The target is the beta subunit of benzene 1,2-dioxygenase from Pseudomonadota: MTDPRDVVAHEAALLDEKRFDEWLALFAEDGHYWVPLLGAAQADPFSHNSLAYEDRLLLQLRVDRLKNPRAHSQHPASHSQHVLQPSRVEHEDADEVRLRTPFLYVEARGEDQVLLSGTARHRLVRTAEGWRIREKRIDLLNAARALPAIQLFI

The starting design is a 66-residue minibinder: MPNIYEQYRELLEGLKRDNPEFTPEVEEALREVEEAARALARGDYEEYERILLKVRRKIRDLLARQ

Predicted structure:
Amino acid sequence: MTDPRDVVAHEAALLDEKRFDEWLALFAEDGHYWVPLLGAAQADPFSHNSLAYEDRLLLQLRVDRLKNPRAHSQHPASHSQHVLQPSRVEHEDADEVRLRTPFLYVEARGEDQVLLSGTARHRLVRTAEGWRIREKRIDLLNAARALPAIQLFI
Amino acid sequence: MPNIYEQYRELLEGLKRDNPEFTPEVEEALREVEEAARALARGDYEEYERILLKVRRKIRDLLARQ
């Protein structure tokens, strides 16, 4: 996949289709997933808590738990749908591109639905194997408020 | 240092609990996780990544051996 914006759209499809191994393979070895508690106002992961800050190992462990039928045996499975606006390039050089993507995200479990909105920011790095996610940052629109539990990945 | 430090700590404590023979390796990894947390807190992302790459390798090895 040569257009970095196509990577963002493809990532969302993988998550909604529960293709978690393929999704995780999009991450660089030193990649991470970050949902800052203060949204766009949070400059770094150490100045405040985050709703999520997971590196490749922690993401793998969470993927393993999501794939374990025993973990879901007594609860309805969660389902997700991402609705993305077109990604825009905020920065690009020989090795890296940074993309901004406004989104709506729905997570459904049983009869309940949660709607979240915000801006996804991806740092994609060029490798011999294509683009890889160095950082996926989710800036939630109403950050720092009480948020519903999320089981999947935004 | 909430989310990532606590997740690594819980993982390592569980490995030690379930595999007491791993205790020296787990204790070393726990110290390294604390060092990574301090590096992150001071904005030294290069040192943070270097330490965590090493810790991740140790954890993957321990998981394969249990």
């Amino acid at each position: 996949m040569t257009d970095p914006r196509d990577v963002v759209a493809h990532e969302a499809a993988l998550l909604d289709e529960k293709r978690f191994d393929e999704w995780l393979a999009l991450f660089a070895e030193d990649g991470h997933y970050w949902v800052p508690l203060l949204g766009a106002a949070q400059a770094d992961p150490f100045s405040h808590n985050s709703l999520a800050y997971e590196d490749r190992l922690l993401l793998q462990l969470r993927v393993d738990r999501l794939k374990n039928p025993r973990a879901h045996s007594q609860h309805p499975a969660s389902h997700s749908q991402h609705v993305l606006q077109p990604s825009r390039v905020e920065h690009e050089d020989a090795d890296e591109v940074r993309l901004r993507t406004p989104f709506l995200y729905v997570e459904a479990r049983g009869e309940d639905q949660v709607l979240l909105s915000g801006t996804a920011r991806h740092r994609l790095v060029r490798t011999a194997e294509g683009w890889r996610i160095r950082e996926k940052r989710i800036d939630l629109l109403n950050a720092a408020r009480a948020l519903p539990a999320i089981q999947l990945f935004i | 240092m909430p989310n990532i430090y606590e997740q690594y700590r819980e993982l390592l404590e569980g490995l030690k609990r379930d595999n007491p023979e791993f205790t020296p390796e787990v204790e070393e990894a726990l110290r390294e996780v604390e060092e990574a947390a301090r590096a992150l807190a001071r904005g030294d992302y290069e040192e943070y990544e270097r330490i965590l790459l090493k810790v991740r390798r140790k954890i993957r090895d321990l998981l394969a051996r249990q």

The site combines a hydrophobic patch on a target helix (L57, L58 and L61), a neighbouring strand carrying Y53 and D55, and loops that present F46 and the acidic pair E29 and D30. The binder meets it mainly with its first and third helices. None of these binders has been made or assayed, so every structure and binding effect here is a prediction. Each round is compared with the template, meaning the best design up to that point.

Round 1 is L to I at position 53, in the binder's third helix, where the leucine only grazes target E29. Predicted binding is essentially unchanged, and the template stays. The isoleucine makes no lasting contact, so there seems to be little at stake between these similar side chains.

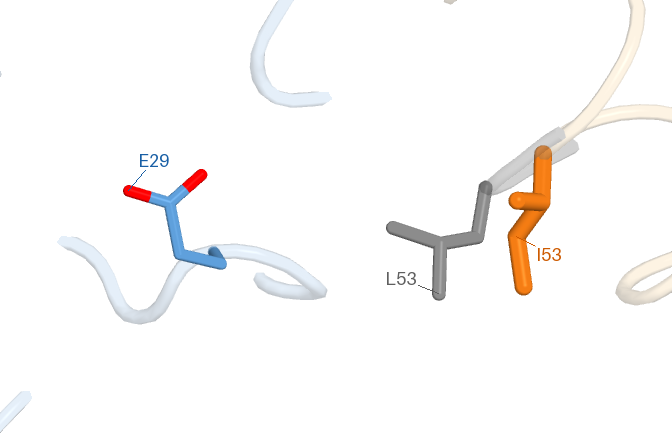
L to I at position 53 beside target E29, with the old side chain in gray, the new one in orange and the target residue in blue. Here and below, any dashes link polar atoms that lie close in one sampled model; the text goes by what most predictions agree on, which may be fewer bonds.

Round 2 tries Y to W at position 45, whose tyrosine rests against target F46. The edit is predicted to neither improve nor impair binding and is not kept. Tryptophan lies on the same phenylalanine, and its larger ring apparently adds nothing useful.

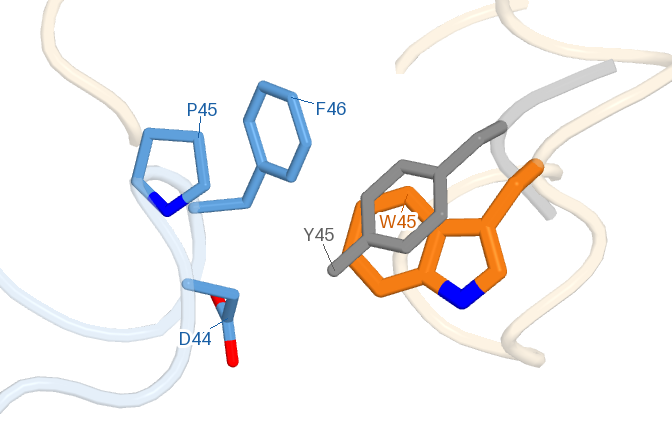
Y to W at position 45, with target D44, P45 and F46.

Round 3 pairs I to H at position 4 with R to M at position 56. Binder I4 sits against target Y53, D55 and L58, while binder R56 forms a salt bridge with D55 and leans on L57. Together the edits are predicted to improve binding, and both enter the template.

H4 still touches Y53 and D55 and now hydrogen-bonds to the latter, while M56 keeps the L57 contact without the salt bridge. Binder E49 gains contact with target F46 and a hydrogen bond to Y53, and binder N3 loses its bond to the backbone of target S50. Methionine may suit the leucine surface while histidine satisfies the aspartate, but neither edit is tested alone.

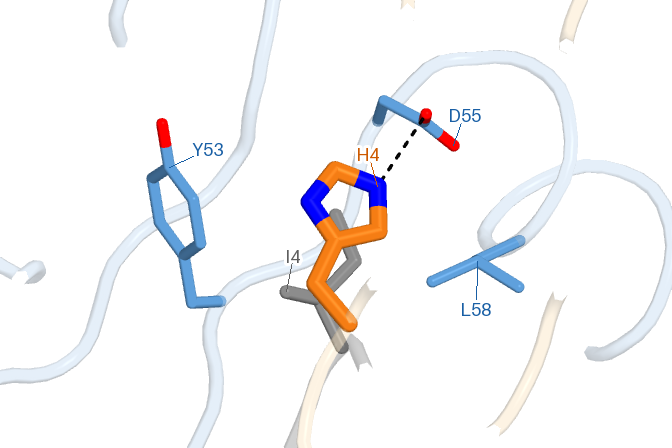
I to H at position 4, with target Y53, D55 and L58.

In round 4 the edit is Q to F at position 7, where the first-helix glutamine lies against target L58. This is predicted to impair binding severely and is dropped. No reliable bound arrangement emerges, so there are no new contacts to read. A hydrophobic ring beside a leucine sounds reasonable, but the spot may need a slimmer or more polar side chain.

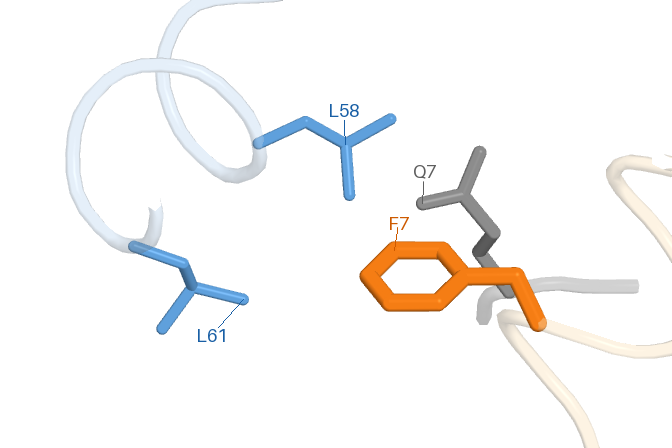
Q to F at position 7, laid onto the template's pose, with target L58 and L61.

Round 5 makes R to E at position 57, replacing an arginine that is salt-bridged to target E29. Predicted binding is far worse, so the arginine stays. The variant cannot be placed with confidence, though a glutamate facing E29 would plausibly turn attraction into repulsion.

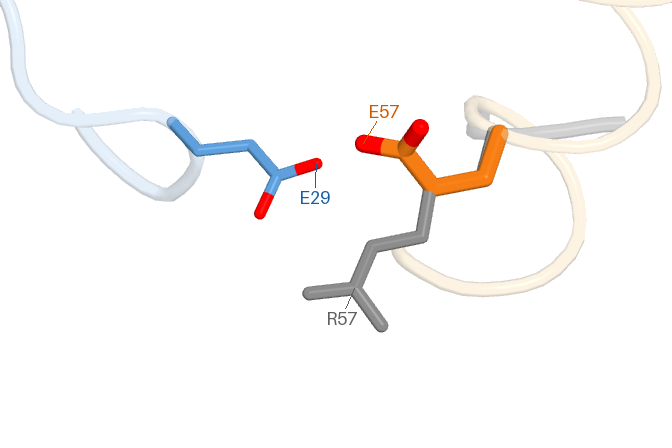
R to E at position 57, overlaid on the template's pose, with target E29.

Round 6 takes the same partner of target E29 and tries R to K at position 57. This too is predicted to impair binding heavily, leaving no dependable pose, and it is set aside. Lysine keeps the positive charge, so charge alone cannot explain both results. Arginine's reach or its hydrogen-bonding geometry may matter.

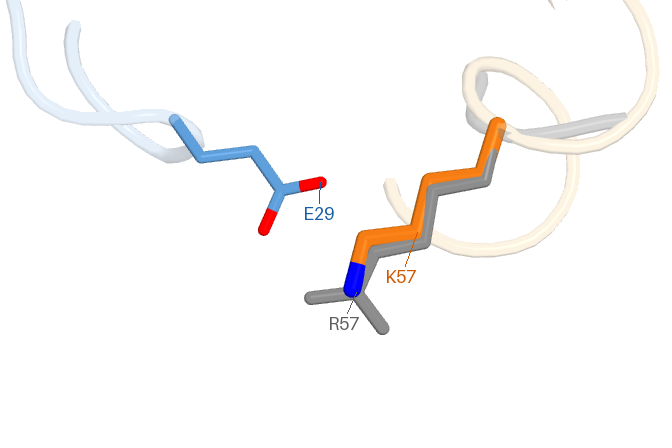
R to K at position 57, overlaid on the template's pose, with target E29.

Round 7 combines L to Q at position 53 with R to M at position 57. In the current template, L53 rests on target E29 and D30, and R57 pairs with E29. The combination is predicted to impair binding greatly and is rejected. Its placement is uncertain. Losing the arginine could be enough to account for that, so the glutamine cannot be judged.

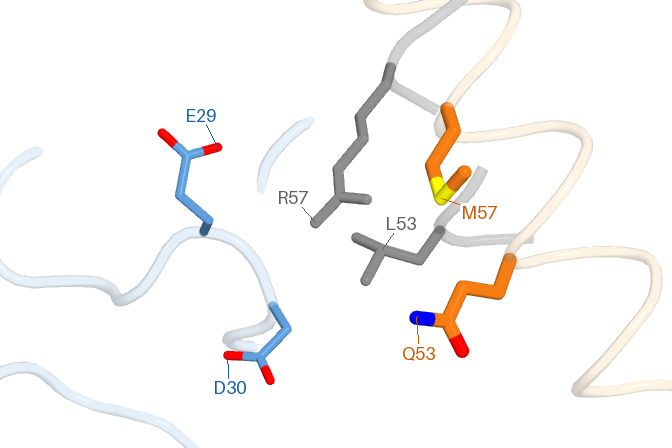
L to Q at position 53 and R to M at position 57, with target E29 and D30.

Round 8 brings M to V at position 1 and I to R at position 59. Binder M1 just brushes target L51, whereas I59 sits against target L57. Predicted binding falls sharply, and neither edit is kept. There is no trustworthy complex to inspect, but putting a charge against a leucine seems the likelier of the two causes.

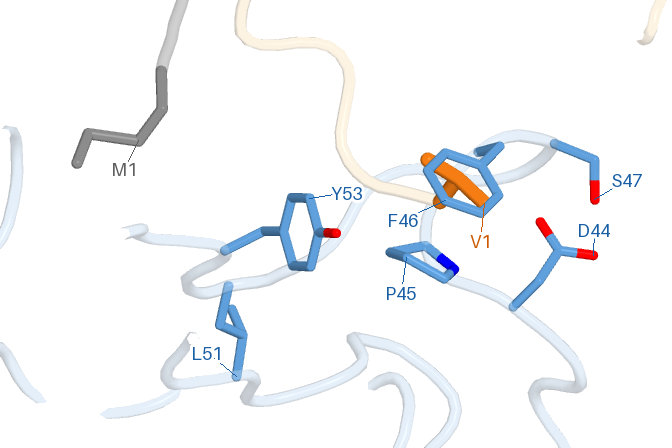
M to V at position 1, laid onto the template's pose, with nearby target residues including F46, L51 and Y53.

Round 9 joins Y to S at position 8 with I to M at position 59. Binder Y8 hydrogen-bonds to target D55 and lies across D55, L57 and L58, and I59 also touches L57. The pair is predicted to impair binding badly, so the template holds. No clear pose results. Serine is probably too short to do either of the tyrosine's jobs, although the methionine may share the blame.

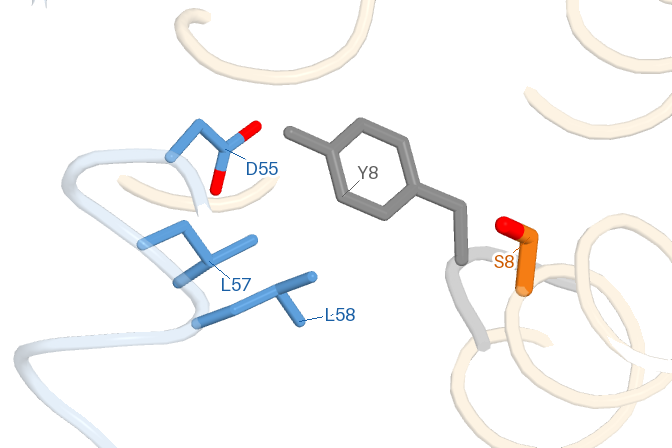
Y to S at position 8, laid onto the template's pose, with target D55, L57 and L58.

Round 10 is K to R at position 16, a first-helix residue with no consistent target contact. The edit is predicted to impair binding severely and is discarded. The variant has no settled position on the target, which the contacts do not explain. That so mild a swap can do this is a reason to read the other lost poses cautiously.

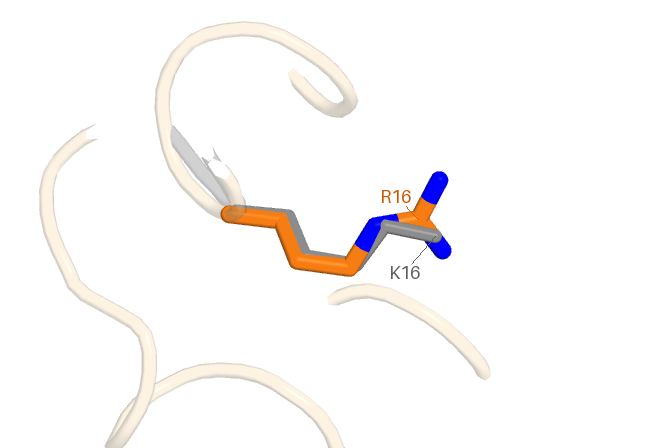
K to R at position 16, overlaid on the template's pose, with no target residue close enough to draw.

Round 11 tests Q to I at position 7, again replacing the glutamine that meets target L58. Binding is predicted to be much impaired, and Q7 remains. As with phenylalanine, no reliable pose appears. Two differently shaped hydrophobic residues fare alike, which suggests that glutamine's polarity or flexibility is useful.

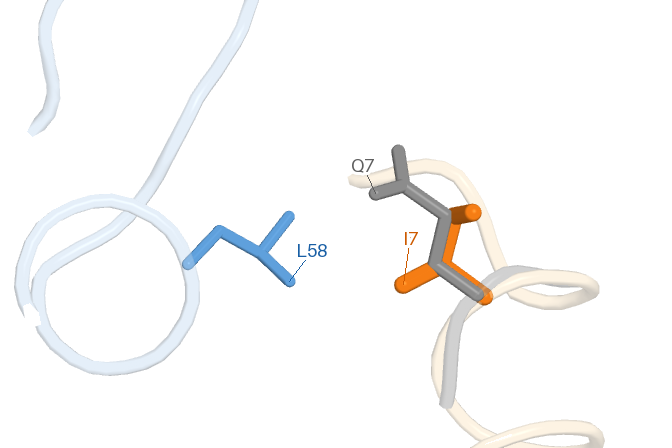
Q to I at position 7, overlaid on the template's pose, with target L58.

Round 12 couples L to P at position 40 with R to E at position 57. L40, in the binder's second helix, touches target F46, and R57 bridges to target E29. A large loss of binding is predicted, so both are dropped. The bound arrangement is unresolved. Proline tends to disrupt helices, but the glutamate is already very damaging alone, so the proline's share is unknown.

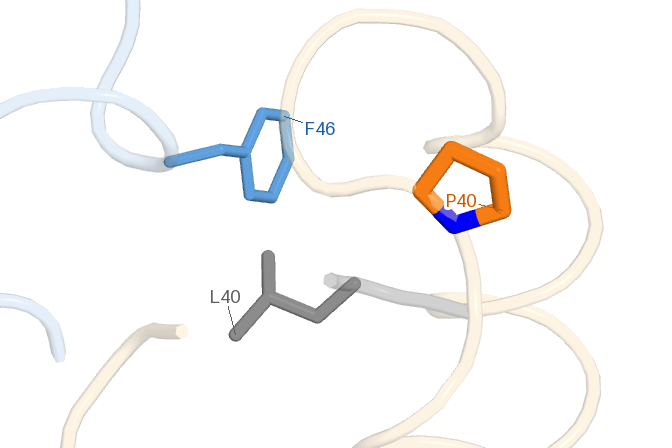
L to P at position 40, laid onto the template's pose, with target F46.

In round 13 the edits are L to R at position 53 and I to F at position 59. The leucine contacts target E29 and D30, and the isoleucine contacts target L57. They are predicted to impair binding strongly and are not carried forward. Arginine looks like a match for the acidic loop, yet no convincing complex forms. The phenylalanine may be too bulky, or the leucine's packing may be missed.

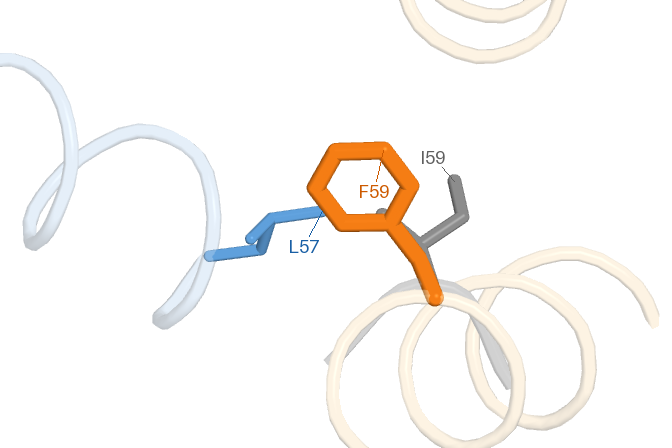
I to F at position 59, laid onto the template's pose, with target L57.

Round 14 makes L to R at position 52, where the third-helix leucine has no regular contact with the target. This is predicted to improve binding, and the variant becomes the template. R52 forms a salt bridge with target D55. Around that aspartate, binder M56 gains a contact, H4 loses its hydrogen bond and Y8 loses its packing. The likely benefit is that D55 regains the kind of charged partner it lost in round 3, while methionine stays at position 56.

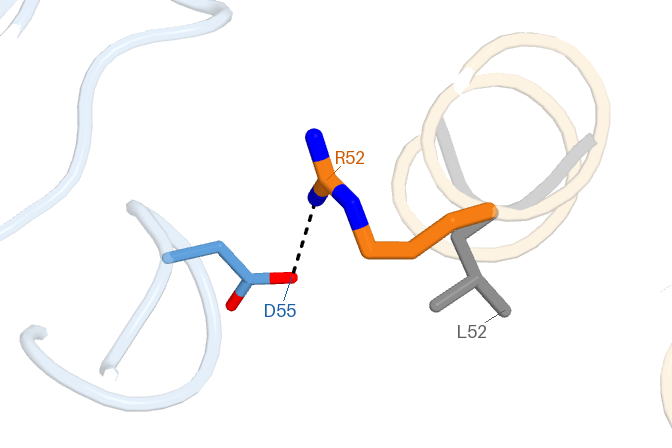
L to R at position 52, with target D55.

Round 15 combines N to S at position 3 with H to I at position 4. By now binder N3 has no stable contact, while H4 hydrogen-bonds to the backbone of target Y53 and rests on Y53 and L58. The pair is predicted to improve binding greatly, and both edits join the template.

S3 makes no lasting contact, and I4, the starting residue, fits against target Y53, D55 and L58. Binder M56 shifts from D55 toward target E29, and binder E49 loses its hydrogen bond to Y53. Better hydrophobic packing at position 4 plausibly outweighs the lost hydrogen bonds, though serine may also help by capping the first helix. The two effects cannot be separated here.

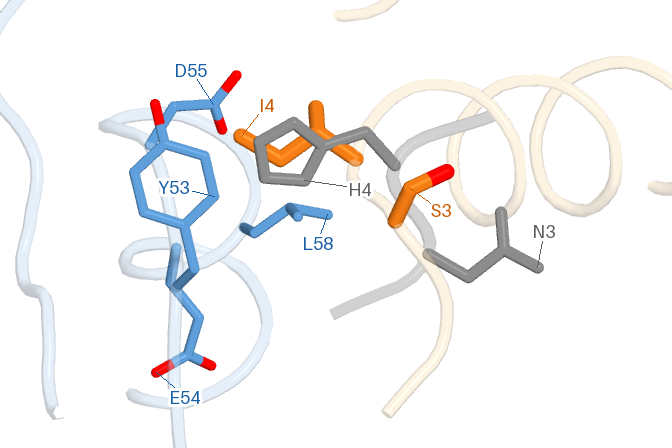
H to I at position 4 and N to S at position 3, with target Y53, E54, D55 and L58.

Round 16 tries M to Q at position 56, where the methionine lies against target E29 and L57. The edit is predicted to impair binding severely, so M56 stays. Glutamine still touches L57 and hydrogen-bonds to the backbone of target E29, R56 and L57, and binder Y8 gains contact with L58. Those bonds may not repay the cost of stripping water from a polar amide, so a richer set of contacts need not mean a better interface.

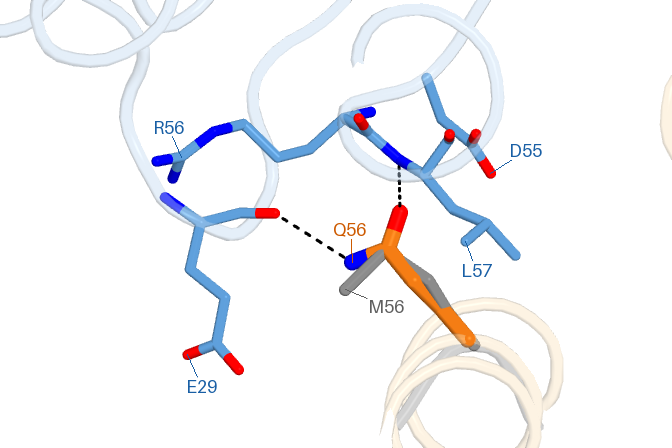
M to Q at binder position 56, with target E29, D55, R56 and L57.

Round 17 is Y to L at position 5, a first-helix tyrosine without a persistent target contact. Binding is predicted to improve, and the leucine is kept. It does not engage the target either, and the only change elsewhere brings binder E49 near the like-charged target D30. The contacts do not explain the gain, though leucine might stabilize the helix that carries I4, Q7 and Y8.

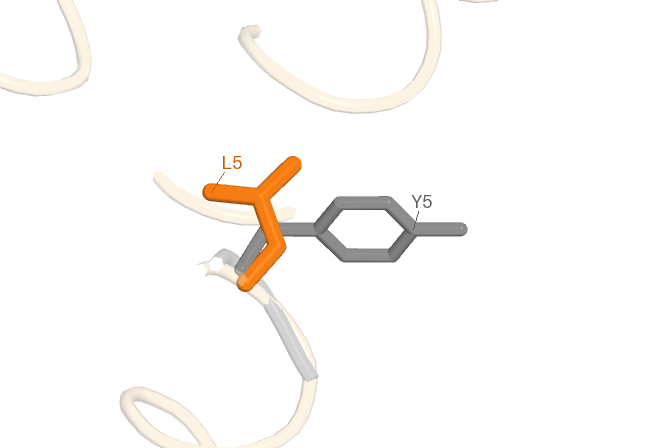
Y to L at position 5, with no target residue close enough to draw.

Round 18 makes Y to I at position 45, replacing the tyrosine that leans on target F46. Predicted binding stays about level, and the template keeps Y45. Isoleucine touches F46 just as tyrosine and tryptophan do, which suggests that this contact does not need an aromatic ring.

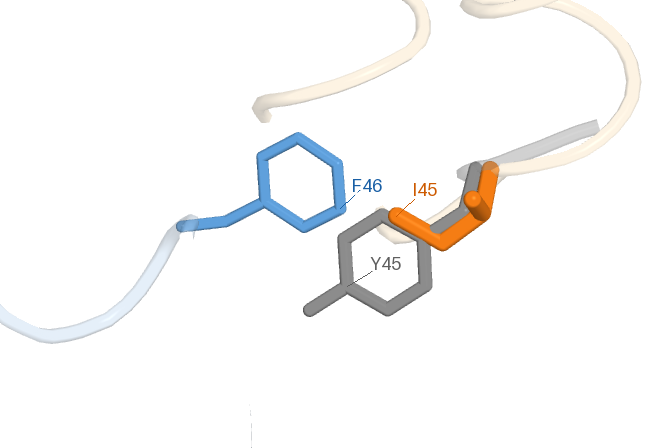
Y to I at position 45, with target F46.

The best design overall is the template from round 17: MPSILEQYRELLEGLKRDNPEFTPEVEEALREVEEAARALARGDYEEYERIRLKVMRKIRDLLARQ

It differs from the start by N to S at position 3, Y to L at position 5, L to R at position 52 and R to M at position 56. Together these edits are predicted to improve binding greatly, and the interface is modelled with confidence.

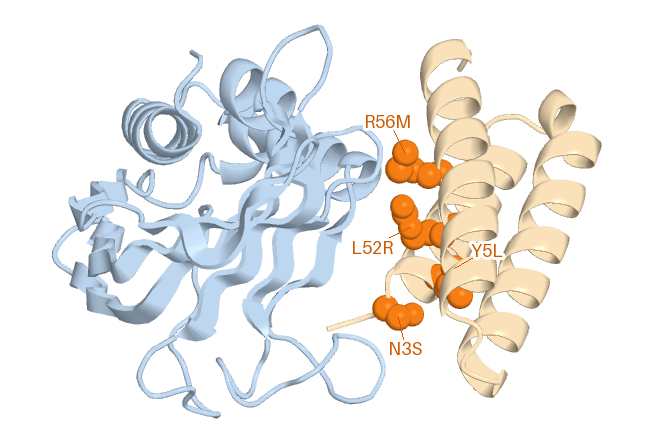
The whole final complex, with the target in pale blue, the binder in pale orange and the side chains that differ from the start as orange spheres.

For this target, the predictions favor hydrophobic packing on the leucine patch, with arginines reaching the acids beside it. Binder I4 covers target Y53, D55 and L58, M56 and I59 cover L57, and L11 meets L61. Target D55 is best served by a salt bridge from R52 and a hydrogen bond from Y8. Target E29 pairs with binder R57 and R60, with L53 resting on the same acidic loop. Binder L40, Y45 and Y48 gather around target F46, where position 45 accepts aromatic or branched hydrophobic side chains.

The predictions argue against glutamine at binder position 56, against phenylalanine or isoleucine in place of Q7, and against replacing R57, even with lysine. Y8 and I59 are also safest left alone, although that evidence comes only from paired edits. Positions away from the interface deserve care too, since the predictions prefer leucine to tyrosine at position 5 and lysine to arginine at position 16.